Shaping a minibinder for an Oceanotoga DUF1659 protein

The target is a DUF1659 domain-containing protein from Oceanotoga, and the sequence used may be just one domain of it.

Target sequence: MEKEFLERKGKILWKETNEKGKEINKSKTLKVHSEDTEKIAQALQSMKTLTNIEDEEYQILETYKIK

The site combines a helical stretch of the target, from Lys39 to Thr51, with neighbouring strand and loop residues, including Lys9 and Lys28 through Ser34. The binder is a helical miniprotein of 94 residues.

Starting binder: SKKIRKFIKKIRKIFIKKLEELMSLSEEKDPEKYEKEKKKFEKIAKKLFKKLKKKLKENLSEEDKKLIKREKKIFLSILFALNGNSSFFDDILN

The two are predicted to dock like this:
């Protein structure tokens, strides 16, 4: 059984508390063309820095087609 | 310095705004629109890098030079992940 790579995304996930005290789930996604996990993580860390995100999680999502 | 930090903040705002506009599009749903907006973003990114490079040619303190160089590295890490392959970067890295 073969699989064909389709796309790769880096994702930042975090939570914010609104003025009413409710937690809201937030995310940002970056479509990436690099296979280098360290470079993807560095790009996500850079997005965190530019946007002042705190207490975040990082994910790499890879999508494949099954043949 | 306060002046350099304000300069960086202004450039950062432009970069983030345009990046978020691009990331709001789905390449899968409309690849032609995504590619067109990606090219617009790349033009803006090149202009922002030119401003950072021009600022580095001024007589700045070593602390201020480090701040600007750090911002360049942050933008480059994002741009590299977006593009993967680097011929686009030849103009930027100079």
């Amino acid at each position: 059984m073969e699989k064909e790579f389709l796309e790769r995304k880096g994702k930042i996930l975090w939570k914010e508390t609104n003025e009413k005290g409710k937690e809201i789930n937030k995310s940002k996604t970056l479509k990436v063309h690099s296979e280098d996990t360290e470079k993807i993580a560095q790009a996500l860390q850079s997005m965190k820095t530019l946007t002042n995100i705190e207490d975040e999680e990082y994910q790499i999502l890879e999508t494949y087609k099954i043949k | 310095s306060k002046k350099i930090r304000k300069f960086i903040k202004k450039i950062r705002k432009i970069f983030i705004k345009k990046l978020e506009e691009l990331m709001s599009l789905s390449e899968e749903k409309d690849p032609e629109k995504y590619e067109k907006e990606k090219k617009k973003f790349e033009k803006i990114a090149k202009k922002l890098f030119k401003k950072l490079k021009k600022k580095l040619k001024e007589n700045l303190s070593e602390e201020d030079k480090k701040l600007i160089k750090r911002e360049k590295k942050i933008f480059l890490s994002i741009l590299f992940a977006l593009n993967g392959n680097s011929s686009f970067f030849d103009d930027i890295l100079n």

All structures and binding effects described here are computed, not measured. Each step mutates the reference, meaning the best design so far, and is compared with it.

The first step changes the binder's glutamate 27 to leucine, removing a loop side chain that forms a salt bridge with the target's Lys31. The predicted effect is neutral, and the reference stays. Leu27 only grazes target Leu6, Glu7 and Lys31, but binder Met23 and Leu25 gain backbone hydrogen bonds to Lys31, which may offset the lost charge pair.

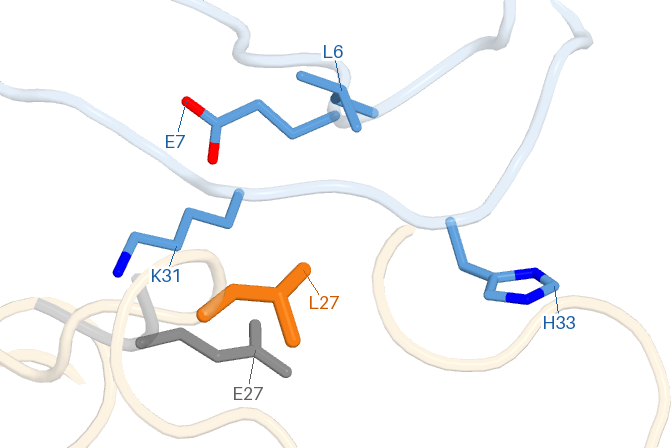
Glutamate 27 to leucine near target Leu6, Glu7, Lys31 and His33, with the old side chain gray, the new one orange and target residues blue. Only one of the repeated predictions is pictured each time, with dashes for its possible hydrogen bonds; the text counts only contacts that most of the models share.

Next, in the binder's third helix, comes isoleucine 74 to histidine. The isoleucine rests against target Ser46, Thr49 and Leu50. This design ranks far higher and becomes the reference. His74 keeps those contacts and adds a hydrogen bond to Ser46. Its ring probably suits this partly polar patch because it can both cover the leucine and pair with a hydroxyl.

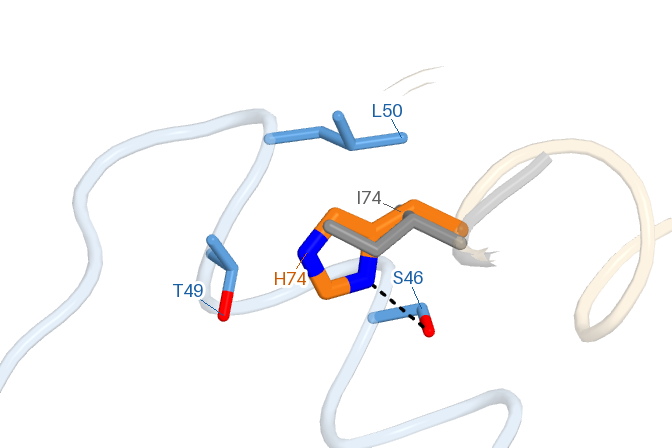
Isoleucine 74 to histidine beside target Ser46, Thr49 and Leu50.

Step three combines arginine 12 to methionine, methionine 23 to aspartate and serine 77 to methionine. Binder Arg12 lies against target Leu50, Met23 against Leu30 and Lys31, and Ser77 hydrogen-bonds to the backbone of Gln42 and Ala43. The predicted effect is strongly negative, and the set is dropped. The binder cannot be placed reliably, so its new contacts are unknown. A charge near Leu30 or extra bulk against the target helix could be responsible.

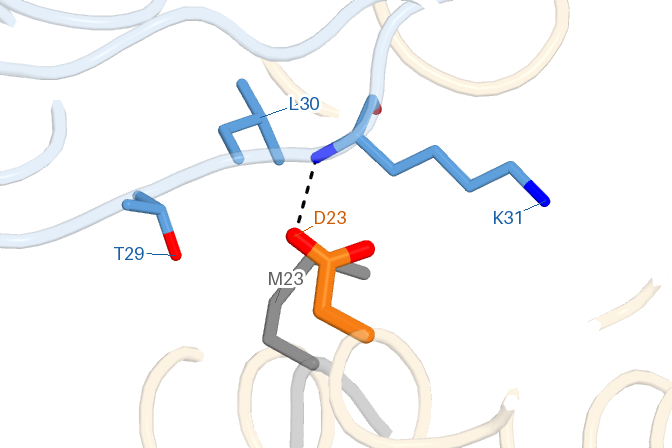
Methionine 23 to aspartate near target Thr29, Leu30 and Lys31.

Step four makes arginine 12 to histidine, phenylalanine 15 to leucine and leucine 82 to valine. The first two old residues contact target Leu50, while Leu82 brushes Lys31 and His33. The variant ranks far lower and is discarded. Its position on the target is uncertain. Shorter side chains may leave Leu50 less well covered, though no mutation can be singled out.

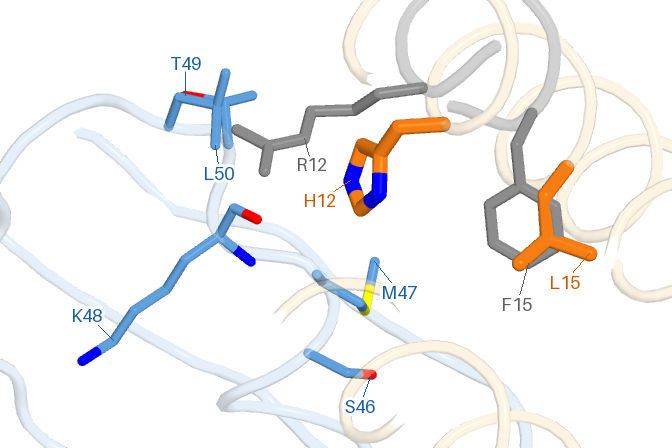
Arginine 12 to histidine and phenylalanine 15 to leucine beside target Ser46 through Leu50.

The fifth step brings tyrosine 34 to leucine, lysine 38 to aspartate and phenylalanine 75 to glutamine. In the binder's second helix, Tyr34 and Lys38 lightly touch target Lys31 and His33 respectively, while Phe75, in the third, sits against Leu50. The predicted effect is sharply negative, so the reference holds. No dependable complex emerges. Replacing an aromatic ring with a polar amide beside Leu50 is one plausible cause.

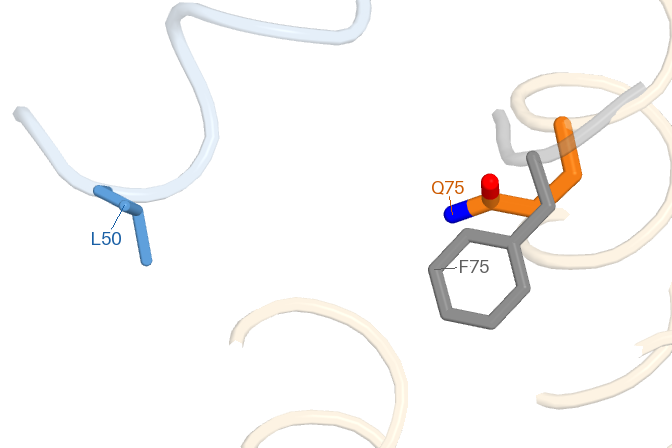
Phenylalanine 75 to glutamine beside target Leu50.

Step six pairs methionine 23 to valine with leucine 82 to valine. Binder Met23 leans on target Leu30 and Lys31, and Leu82 skims Lys31 and His33. The pair ranks higher and is carried forward. Val23 now meets Lys28, and Val82 meets Leu30. The binder's loop also finds new partners: Ser26 makes a backbone hydrogen bond to target Lys9 and touches Thr29, while Glu27 switches its salt bridge from Lys31 to Lys9. Binder Glu28 is no longer close to the like charge of target Glu7. The smaller side chains may let the loop settle more comfortably, but the credit belongs to them jointly.

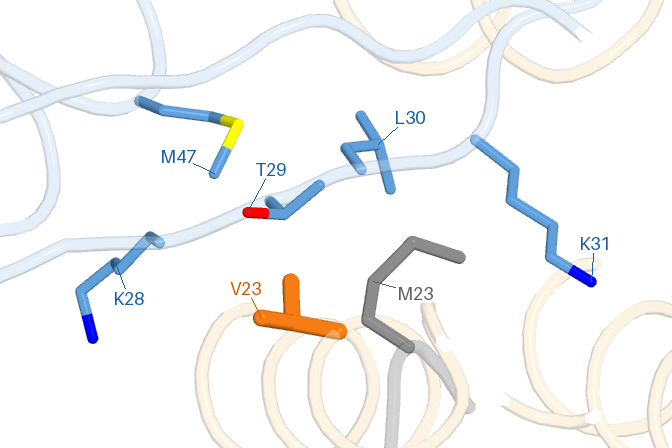
Methionine 23 to valine near target Lys28 through Lys31 and Met47.

Step seven tries serine 26 to threonine with lysine 38 to arginine. Binder Ser26 has the Lys9 and Thr29 contacts just described, and Lys38 has no lasting target contact. The result ranks far lower and is set aside. Thr26 spreads across Lys9, Thr29, Leu30 and Lys31, bonding to the Lys31 backbone, and Arg38 grazes His33. However, binder Glu28 loses its backbone hydrogen bond to Lys31, and Ala81 loses its contact with Val32 and its backbone bond to Ser34. The local gains seem to come at the expense of the surrounding fit.

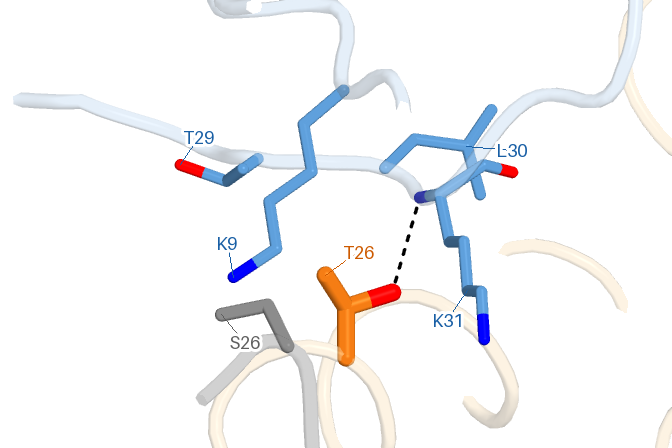
Serine 26 to threonine near target Lys9, Thr29, Leu30 and Lys31.

In step eight, the mutation is serine 77 to alanine. In the current reference, this serine touches target Gln42 and hydrogen-bonds to Ser46. The ranking is essentially unchanged, and the serine stays. Ala77 retains the Gln42 contact without the hydrogen bond, suggesting that the hydroxyl is dispensable here. Meanwhile, binder Ser26 shifts toward Leu30 and Lys31, Glu27 loses its salt bridge and Glu28 its backbone bond, with no net effect.

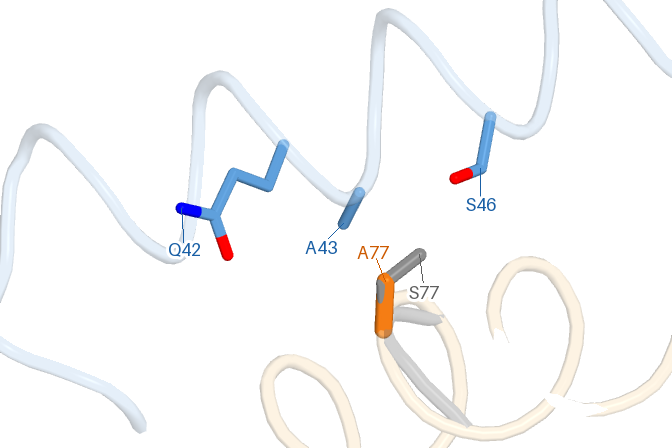
Serine 77 to alanine beside target Gln42, Ala43 and Ser46.

Step nine joins leucine 19 to histidine, serine 77 to valine and isoleucine 78 to histidine. Binder Leu19 contacts target Met47, Ser77 contacts Gln42 and Ser46, and Ile78 nestles against Ala43, Ser46 and Met47. The predicted effect is heavily negative, and none is kept. The binding arrangement is unresolved. Polar rings may be poor partners for the hydrophobic Met47, and valine may crowd position 77.

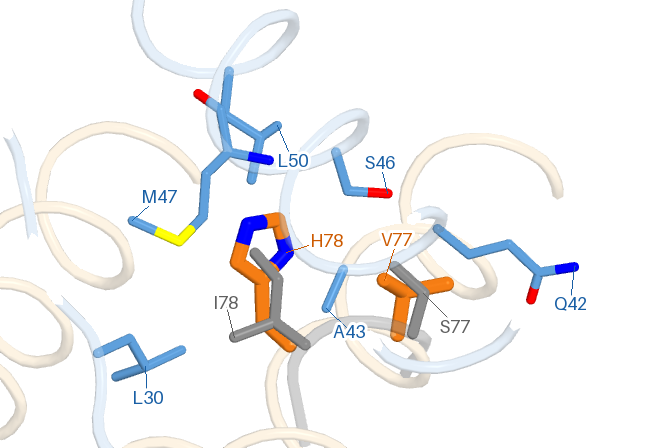
Serine 77 to valine and isoleucine 78 to histidine, overlaid on the earlier design's pose near target Gln42, Ala43, Ser46 and Met47.

The tenth step changes arginine 12 to methionine and glutamate 27 to tyrosine. Binder Arg12 adjoins target Leu50, and Glu27 pairs with Lys9. Ranking far lower, the variant is passed over. It has no trustworthy placement to explain why. The Lys9 salt bridge vanished without cost in step eight, so its loss alone seems an insufficient reason.

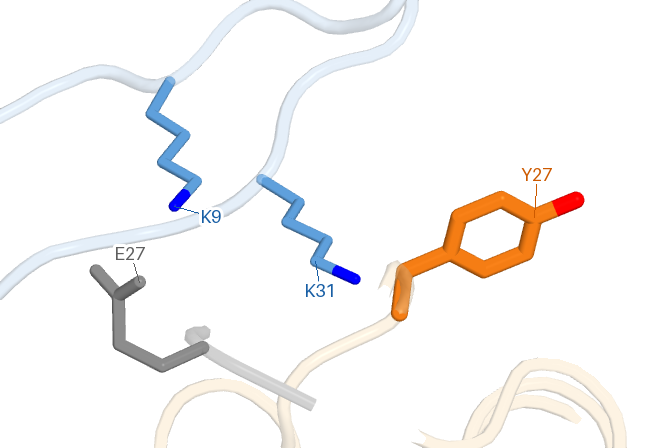
Glutamate 27 to tyrosine, overlaid on the earlier design's pose near target Lys9 and Lys31.

Step eleven combines serine 26 to threonine, serine 77 to methionine and isoleucine 78 to methionine. Binder Ser26 meets target Lys9 and Thr29, while Ser77 and Ile78 together cover Gln42, Ala43, Ser46 and Met47. Here the predicted effect is strongly negative, leaving the reference in place. The complex is too uncertain to read. Long methionines might not fit against the target helix, but the loop mutation could equally be the cause.

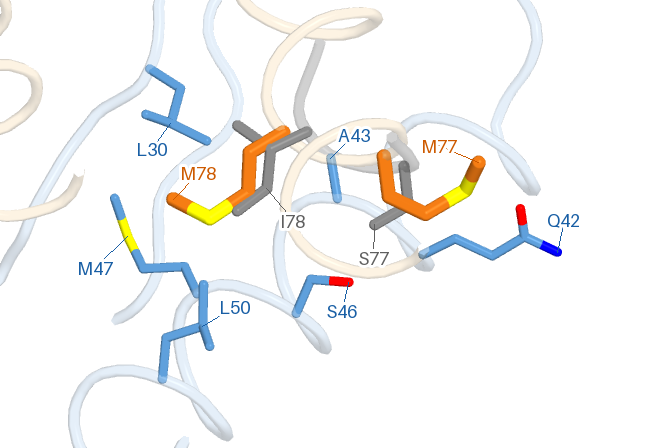
Isoleucine 78 to methionine and serine 77 to methionine near target Gln42, Ala43, Ser46 and Met47.

Step twelve makes phenylalanine 80 to isoleucine, phenylalanine 89 to isoleucine and leucine 93 to isoleucine. Binder Phe80 only brushes target Ser34, and the other two, in the fourth helix, have no persistent target contact. This design ranks higher and takes over as the reference. Ile80 lightly touches Ser34 and Lys39, Ile89 and Ile93 remain off the interface, and binder Ala81 loses its Val32 contact. These contacts do not explain the gain, which might come from the binder's internal packing.

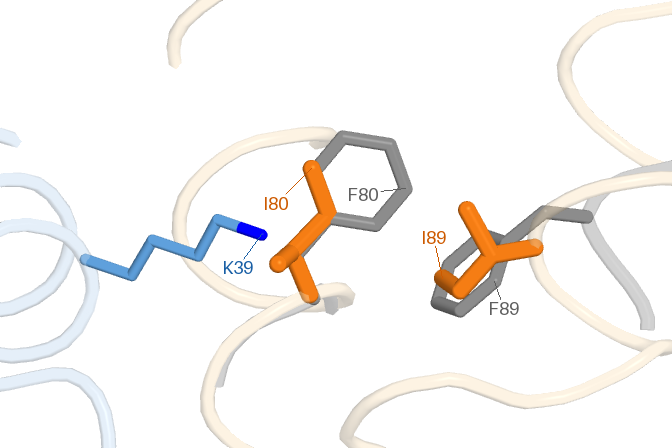
Phenylalanine 80 to isoleucine and phenylalanine 89 to isoleucine, shown with target Lys39.

In step thirteen, isoleucine 16 to leucine accompanies serine 26 to threonine and lysine 38 to arginine. Binder Ile16 rests on target Leu50 and Thr51, Ser26 meets Lys9 and Thr29, and Lys38 has no regular partner. The design ranks far lower and is not retained. Leu16 moves to Ser46, Thr26 contacts Lys9 and Thr29 through Lys31, and Arg38 skims His33. Binder Leu19 and Val23 reach Leu30, but Arg12 and Phe15 leave Leu50, and Glu20 loses its packing against Lys28. The first helix appears to slip out of position.

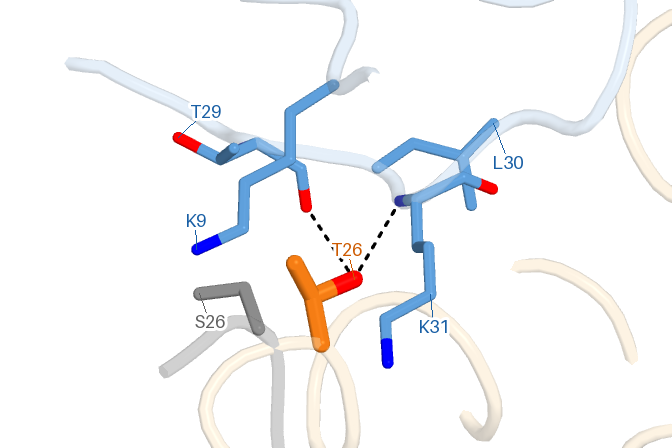
Serine 26 to threonine beside target Lys9 and Thr29 through Lys31.

Step fourteen takes serine 26 to threonine alone, replacing the residue that bonds to target Lys9 through the backbone and touches Thr29. The predicted effect is strongly negative, so serine remains. Thr26 contacts both residues and bonds to the Thr29 backbone. Binder Ala81 regains Val32, but Glu28 loses its backbone bond to Lys31. Threonine's extra methyl group may distort the loop, although that bond was also lost harmlessly in step eight, so the contacts are only a partial explanation.

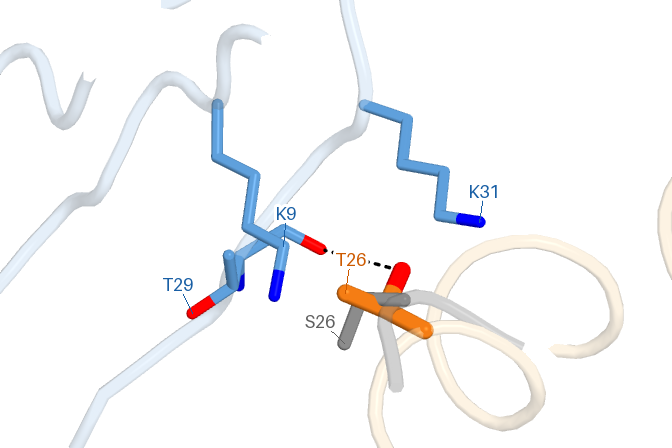
Serine 26 to threonine near target Lys9, Thr29 and Lys31.

Step fifteen couples isoleucine 16 to leucine with serine 77 to alanine. Binder Ile16 covers target Leu50 and Thr51, and Ser77 meets Gln42 and Ser46. The pair ranks far lower and is dropped. It yields no reliable binding geometry. Because Ala77 was tolerated on an earlier reference, suspicion falls on leucine, whose different branching may fit poorly at position 16.

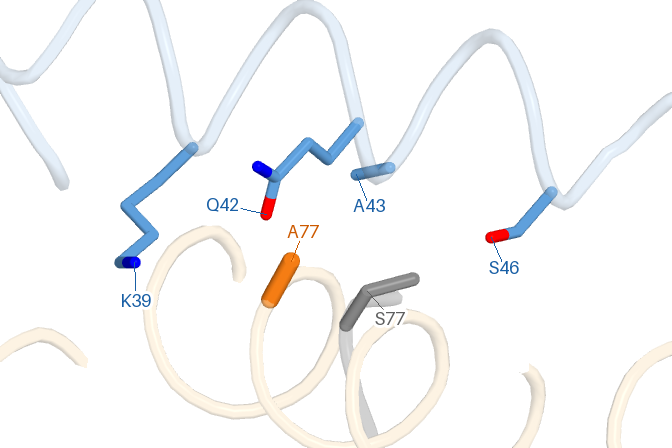
Serine 77 to alanine near target Lys39, Gln42, Ala43 and Ser46.

Step sixteen applies isoleucine 16 to leucine and serine 26 to threonine, altering the binder residues facing target Leu50 and Thr51, and Lys9 and Thr29, respectively. The predicted effect is severely negative, and the reference stands. The binder's placement is again in doubt. Thr26 is costly by itself, so this step cannot establish what Leu16 contributes.

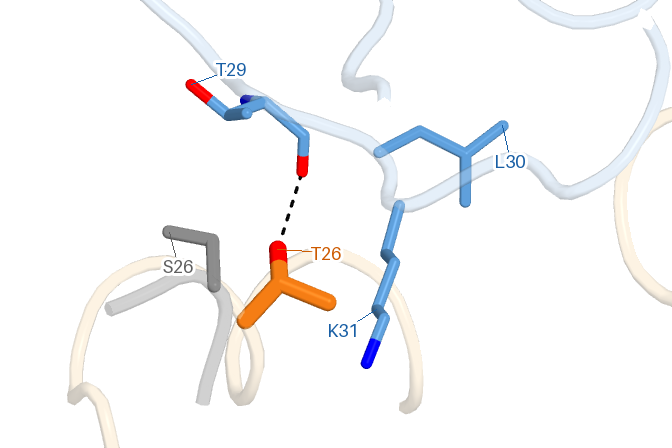
Serine 26 to threonine near target Thr29, Leu30 and Lys31.

The best design is therefore the one from step twelve, carrying His74, Val23, Val82, Ile80, Ile89 and Ile93. It ranks far higher than the starting binder, and its interface is predicted with confidence.

Final binder: SKKIRKFIKKIRKIFIKKLEELVSLSEEKDPEKYEKEKKKFEKIAKKLFKKLKKKLKENLSEEDKKLIKREKKHFLSILIAVNGNSSFIDDIIN

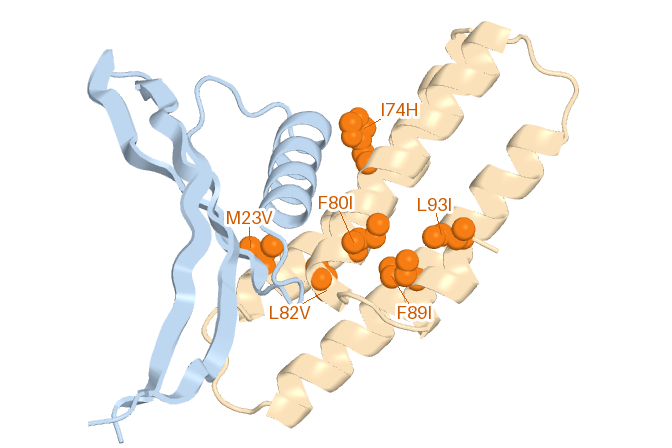
The final complex, with the target pale blue, the binder pale orange and side chains that differ from the start as orange spheres.

The predictions favor a binder that covers the target helix with mostly hydrophobic side chains. Binder Phe15, Ile16, Phe75 and Arg12 surround target Leu50, while Leu19 and Ile78 meet Met47. Every variant altering these positions ranks far lower, though always with other mutations present. The clearest gain is histidine at binder position 74, which combines packing with a hydrogen bond to target Ser46. Position 77 appears to suit a small residue, serine or alanine.

Along the target's strands and loop, the predictions favor valines at binder positions 23 and 82 together, with Ser26, Glu28 and Ala81 making backbone hydrogen bonds. Binder Glu20 and Glu27 complement target Lys28 and Lys9, although the latter salt bridge seems optional. Isoleucines at binder positions 80, 89 and 93 help as a set, for reasons the interface does not reveal. The clearest thing to avoid is threonine at position 26, followed, less certainly, by leucine at 16, larger side chains at 77 and polar replacements for the hydrophobic residues facing Met47 and Leu50.